The target was ribosome-recycling factor from Orientia, possibly a single domain of it, with the sequence: MNHEELINSLTKKMNGALQVLDADLKGLRVGQASAYFLDPVQVEAYNSKVPILQVATISVSDTKTILVQVWDKSLVKAVKKAIMEANLGVSIISDDNQIIRLQLPIPSEERRKELVKIAHKYQEKSKIIVRNIRRDGIELIKQMEQNTECSKDEAHIYSKEIQELTDKYCDKIDKIIKLKEQDIINL

The starting binder was a nanobody, numbered sequentially along its chain: EVQLLESGGGEVQPGGSLRLSCAASGFTISDYDTSWYRQAPGKQREWVSEISWKGRTFYAESVKGRFTISRDNAKNTLYLQMSSLRAEDTAVYYCAKEDISTSGGIKLHWGQGTLVTVKP

Modelled complex:
Amino acid sequence: MNHEELINSLTKKMNGALQVLDADLKGLRVGQASAYFLDPVQVEAYNSKVPILQVATISVSDTKTILVQVWDKSLVKAVKKAIMEANLGVSIISDDNQIIRLQLPIPSEERRKELVKIAHKYQEKSKIIVRNIRRDGIELIKQMEQNTECSKDEAHIYSKEIQELTDKYCDKIDKIIKLKEQDIINL
Amino acid sequence: EVQLLESGGGEVQPGGSLRLSCAASGFTISDYDTSWYRQAPGKQREWVSEISWKGRTFYAESVKGRFTISRDNAKNTLYLQMSSLRAEDTAVYYCAKEDISTSGGIKLHWGQGTLVTVKP
């Protein structure tokens, strides 16, 4: 693997870290109903815990309303219990047979602080991934130098380039989180 | 509406210099990562340089020491100062704004491009 191939490989891995961060933040919905809002909910069904998507169809009626159509009538109580225990800040506004209507509330100041703390945990997770990618790249450069595949001066230049790539992606992570914090604060 | 308008391209001899400008409207340039790309005839568009929202600058290895990215926040304008130009620098140069979504991916908004020709 030559130097250009190494930098391209590390760049792809760091883009992957941003994709994981985007997926994590999509699970952190703060003011709009989405089909993914209930993804963390686990339902006790048939002597086990299963994701809610394995026992119900989830749809969005409007920006603040989620519909949960439970497939098996006998599981309606278990699904309702699982939703309430997940502490997602939703209210059950209808208790029709097999169809549960959920309303998203306006988040309290305390809920907003909690969401910001979660966003910061995702920020740190992403930076750790980026730093591990940097470490792997630096180790490969040390091996190239030991195998006389590059000079000591070239190894120094390549290591600086990897650090610059790391700084670039950490700045992108900080921007993503800054935008998310602004979205949370402006609820 | 986000708009990026490049200017400053032209013909130059090898070893010459050009300064490209990218006038931005519809957003504040210092709030976003912005970058220069280039596309030579028959080739894929390639990244050249970037300035992060924090003001950190980054360069492709092929242009390090010859190109300088900067911005003027008061004029809402991105610049690329090119020196020691070579024939392989001939391309259409594009300015780009990076759009980052809290629930989506990363997208680039492109300008229309400005042609730089380095005559052999």

All structures and binding outcomes described here are computed predictions, not measurements.

The first variant, T to P at binder position 102 in CDR3, had about the same predicted affinity as the starting design. T102 had only grazed target K26, whereas the proline rested against target D183. The new contact brought no evident benefit, and the starting design remained the baseline.

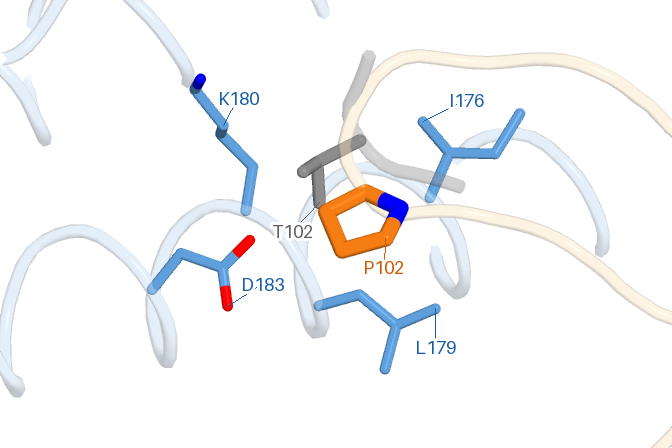
T to P at position 102, with the old side chain in gray, the new one in orange, and target I176, L179, K180 and D183 in blue. The close-ups each come from a single predicted structure, whose polar contacts are dashed; the discussion ignores those that don't recur across predictions.

In terms of predicted binding, S to P at position 103 was neither a gain nor a loss. The serine had brushed target K26, and the proline lightly touched both D22 and K26. Binder T102 also settled against target D22, but position 103 stayed peripheral, and the substitution was not kept.

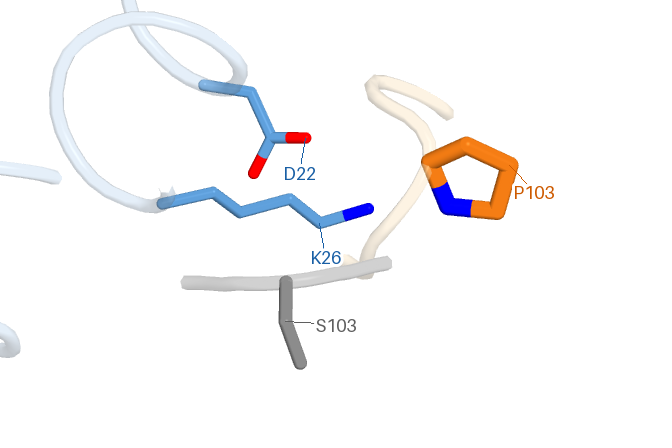
S to P at position 103 near target D22 and K26, with the old binder laid onto the new pose.

When S to N at position 52 in CDR2 and S to G at position 103 were introduced together, predicted binding improved. N52 retained the serine's hydrogen bond to target D171 without its packing, and G103 skimmed target D22 and K26. Binder R56 gained a salt bridge to target D167, while binder K54 and F58 lost their packing against target D174 and E164, respectively. Neither substitution could be credited alone, and both entered the baseline.

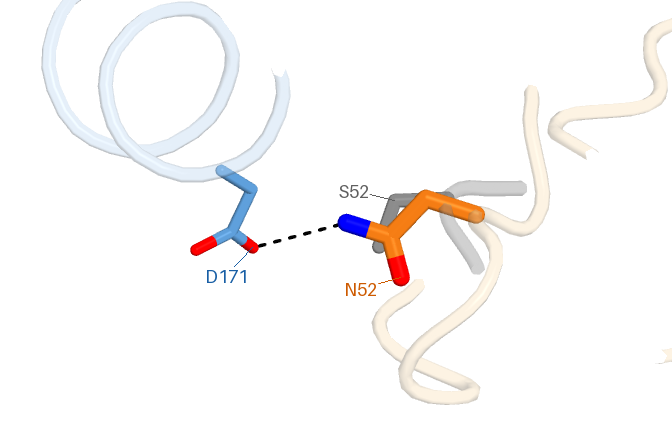
S to N at position 52, beside target D171.

The variant with I to L at position 100 in CDR3 had a higher predicted affinity than the baseline. Isoleucine had lain against target K175 and I176, and leucine reached K172 as well. Its different branching may have suited the nonpolar surface formed by I176 and the lysines' hydrocarbon stems. L100 was carried forward.

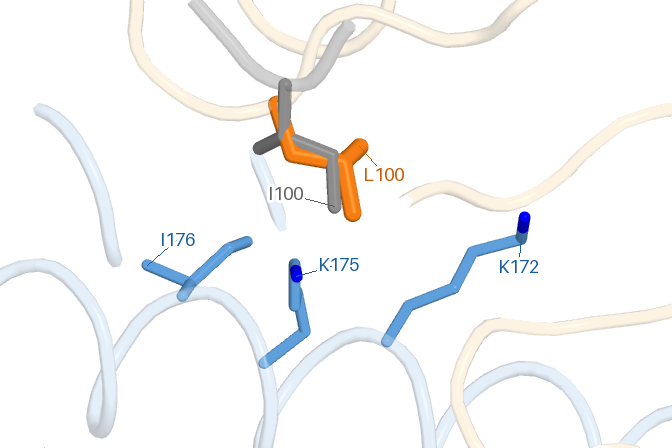
I to L at position 100, with target K172, K175 and I176.

Tried on this new baseline, T to P at position 102 was neither an advance nor a setback for modelled binding. A faint contact with target D22 gave way to packing against target L179 and K180. The contacts did not explain why this brought no gain, and threonine was retained.

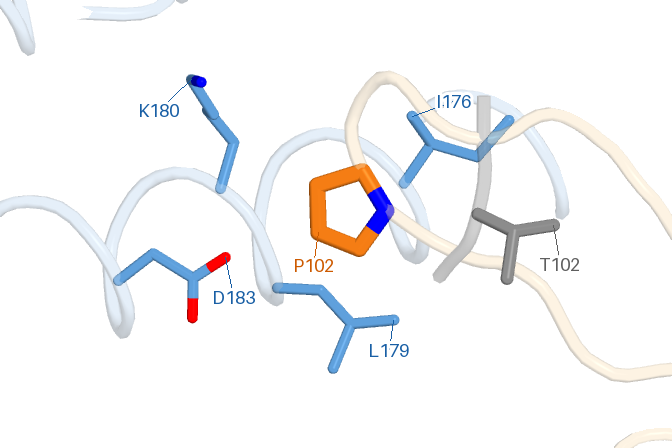
T to P at position 102 near target L179 and K180, with the old binder laid onto the new pose.

Introducing D to F at position 33 in CDR1 with G to R at position 103 greatly weakened predicted binding, and no reliable complex could be modelled. D33 had formed a salt bridge with target K172, which phenylalanine cannot do, while arginine added bulk and positive charge near target D22 and K26. Either could have been responsible, and both were discarded.

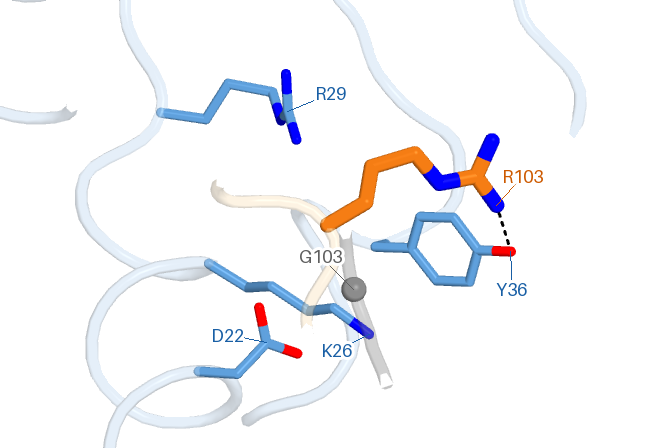
G to R at position 103, with target D22, K26, R29 and Y36.

With G to H at position 103, the computed affinity was about that of the baseline. Histidine kept the glycine's marginal contacts with target D22 and K26 and added an equally faint one with Y36. The position could apparently accommodate a larger residue without profiting from it, and glycine stayed.

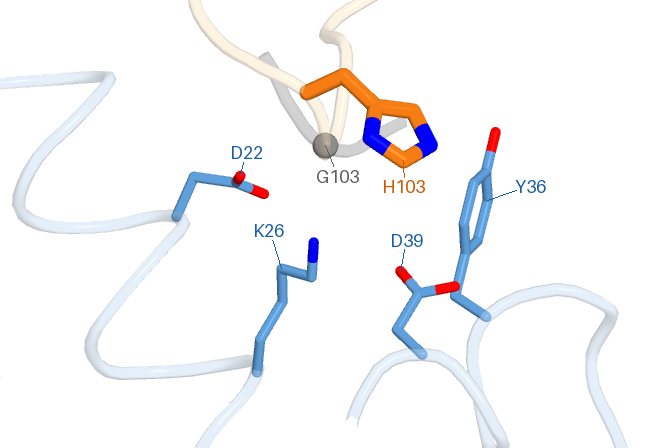
G to H at position 103, with target D22, K26, Y36 and D39.

For predicted binding, E to L at position 98 in CDR3 was an improvement over the baseline. The glutamate's salt bridge with target K172 was replaced by packing against the same lysine, and binder E50 lost its salt bridge to target K168. Because binder D33 and E50 could still pair with K172, another acid there may have been worth less than a nonpolar cover for the lysine's stem. L98 joined the baseline.

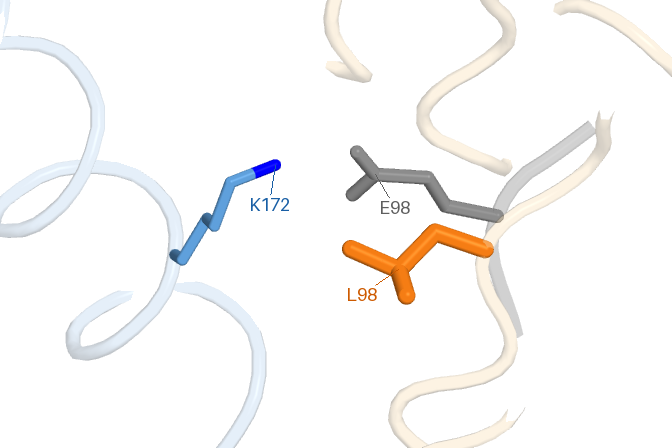
E to L at position 98, beside target K172.

When W to E at position 53 and R to H at position 56 were made in CDR2, predicted binding fell sharply, leaving no trustworthy bound arrangement. W53 had hydrogen-bonded to the backbone of target D171 and lain across D174, K175 and K178, while R56 had formed a salt bridge with D171. Losing the large ring and making the loop more negative beside target aspartates were both plausible causes. The pair was rejected.

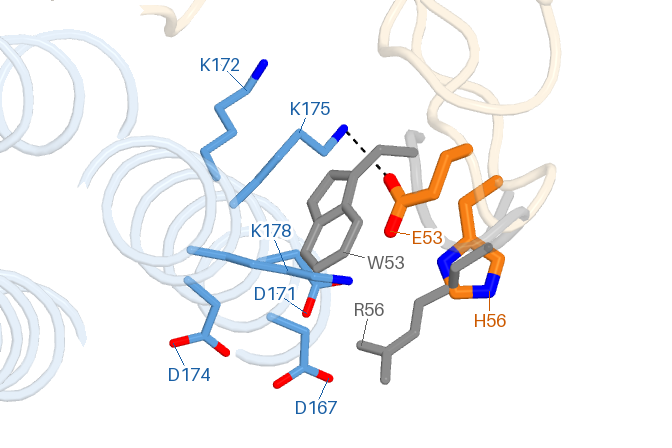
W to E at position 53 and R to H at position 56, with target D167, D171, D174, K175 and K178.

The variant combining N to Y at position 52 with W to Q at position 53 had a far lower predicted affinity and could not be placed on the target with confidence. Both outgoing residues had hydrogen-bonded to target D171. Tyrosine may have crowded that site, or glutamine may have been too small and polar to replace the tryptophan's packing. The baseline was unchanged.

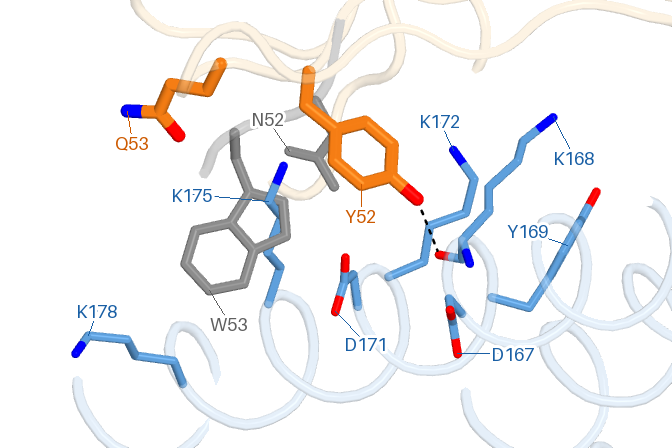
N to Y at position 52 and W to Q at position 53, with target residues including D171, K175 and K178.

Together, F to T at position 58 in CDR2 and T to Y at position 102 were a large step backward in predicted binding. In the baseline, F58 rested on target K168, and T102 had come to lie against target K180 and hydrogen-bond to D183. Without a dependable model of the variant, the loss of one aromatic ring could not be weighed against the addition of another. Neither substitution was kept.

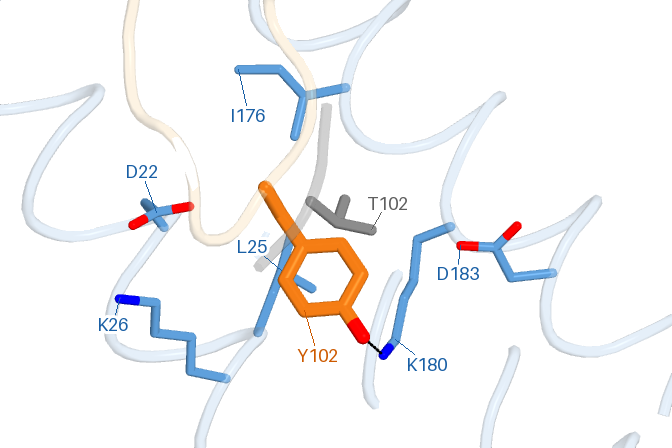
T to Y at position 102, with target residues including D22, K180 and D183.

Introducing G to I at position 103 and G to D at position 105 weakened predicted binding. Isoleucine, like glycine, merely grazed target D22 and K26. D105 lost the glycine's slight contact with target D22 and found no stable partner, although the backbone of binder G104 gained a hydrogen bond to D22. Reduced loop flexibility or repulsion between the aspartates might account for the result, and both glycines were retained.

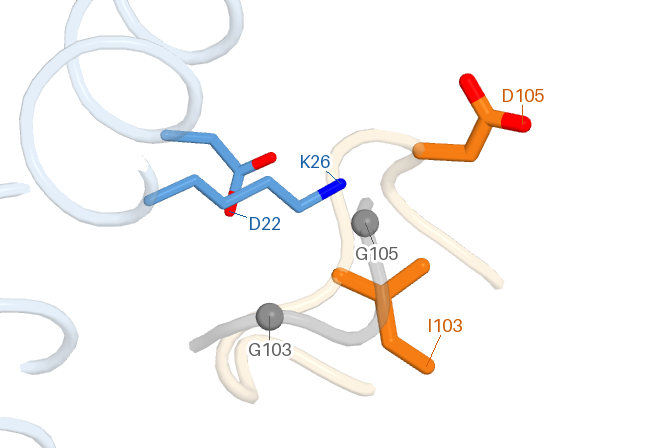
G to I at position 103 and G to D at position 105, with target D22 and K26.

The variant with L to I at position 100 and T to P at position 102 exceeded the baseline in predicted affinity. I100 kept contact with target K175 and I176 but exchanged K172 for L179. P102 gave up the hydrogen bond to target D183 and packed against L179 as well as K180. Further along CDR3, the backbones of G103 and G105 gained hydrogen bonds to target D22, against which binder I106 now packed too. The same pairing of I100 and P102 had brought no gain in the first variant, so its value seemed to depend on the substitutions acquired since. Both were carried forward.

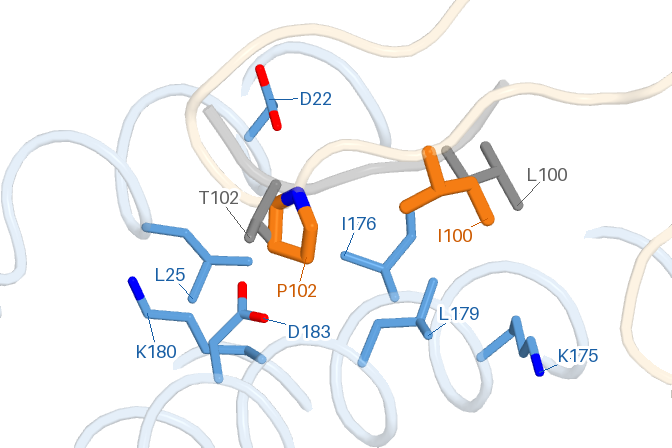
L to I at position 100 and T to P at position 102, with target residues including D22, K175, I176, L179 and K180.

In modelled binding, P to A at position 102 was a step backward. Alanine still met target K180 but no longer reached L179. Binder I100 lost its packing against target K175, and binder I106 against target D22 and I176, although binder K54 gained a salt bridge to target D174. In this setting the proline ring probably supported the loop's packing better than a methyl group could, and it was retained.

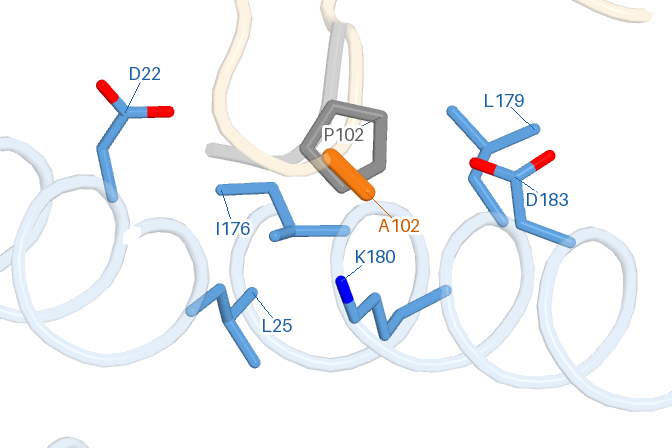
P to A at position 102, with target residues including D22, I176, L179 and K180.

When W to R at position 53 was introduced alone, predicted binding was much weaker, and no convincing complex emerged. The tryptophan had hydrogen-bonded to the backbone of target D171 and covered D174 and K175. Arginine can also donate hydrogen bonds, so the missing aromatic surface was a likely cause, consistent with the variants that carried glutamate or glutamine here. W53 stayed.

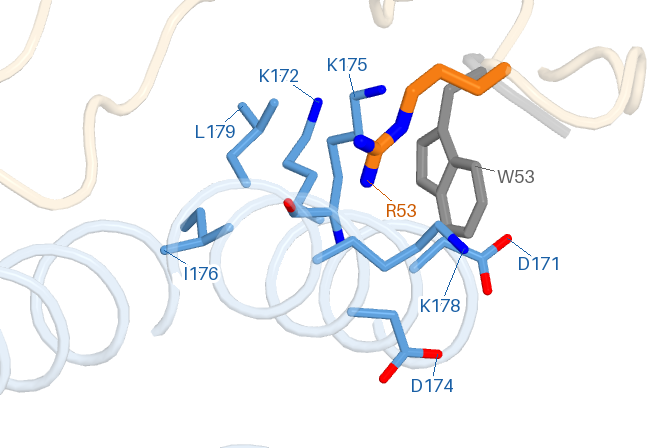
W to R at position 53 near target D171, D174, K175 and K178, with the variant laid onto the earlier design's pose.

With K to R at position 54 in CDR2, the expected affinity was essentially that of the baseline. Lysine had packed against target D171 and formed a salt bridge with it, whereas arginine bridged both D171 and D174 and shifted its packing to D174. Either positive side chain appeared adequate, and lysine was kept.

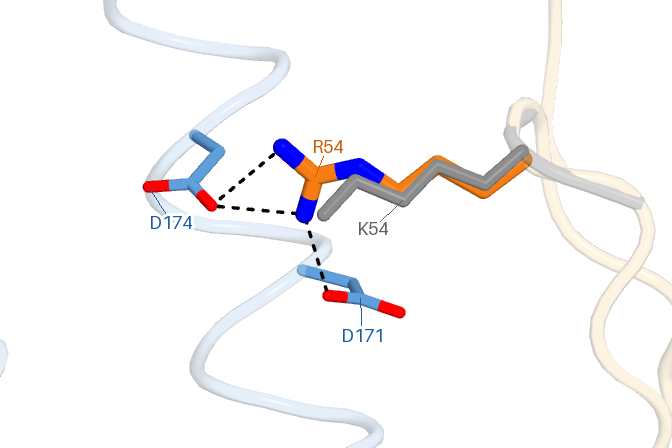
K to R at position 54, with target D171 and D174.

The best design overall carried S to N at position 52, E to L at position 98, T to P at position 102 and S to G at position 103. Its interface was modelled with confidence, and its predicted binding was far better than that of the starting design.

Its sequence was: EVQLLESGGGEVQPGGSLRLSCAASGFTISDYDTSWYRQAPGKQREWVSEINWKGRTFYAESVKGRFTISRDNAKNTLYLQMSSLRAEDTAVYYCAKLDISPGGGIKLHWGQGTLVTVKP

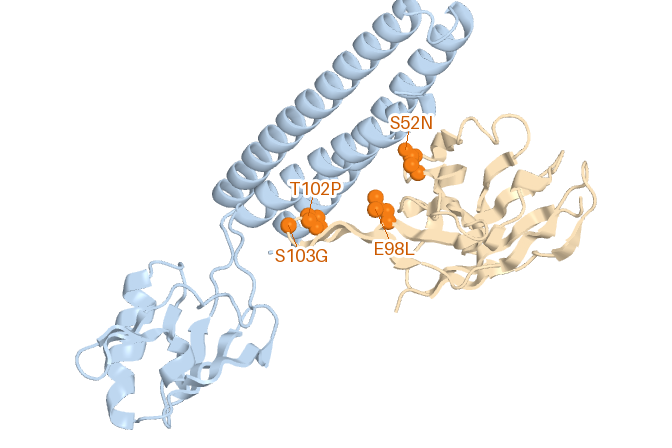
The whole final complex, with the target in pale blue, the binder in pale orange and the side chains that differ from the start as orange spheres.

Taken together, the predictions favored a binder that matched the charges on the target's helices while covering their nonpolar parts. In CDR2, this meant tryptophan at position 53 over target D174 and K175, a compact hydrogen-bonding residue at 52 facing target D171, and positive side chains at 54 and 56 beside the target's aspartates. Binder F58 packed against target D167 and K168, binder D33 and E50 paired with target K172, and framework K64 paired with target E164, although none of these was tested alone.

In CDR3, the predictions favored leucine over glutamate at position 98 and a branched hydrophobic residue at 100 against target K175 and I176. In the final context, proline was preferred to alanine at 102, beside target L179 and K180. Glycines at 103 and 105 offered their backbones to target D22, and binder I106 lay against target L18, D22 and I176. The predictions argued most clearly against replacing W53 with a charged or polar residue. On the weaker evidence of paired substitutions, they also discouraged removing D33, R56 or F58, or replacing both of those glycines at once.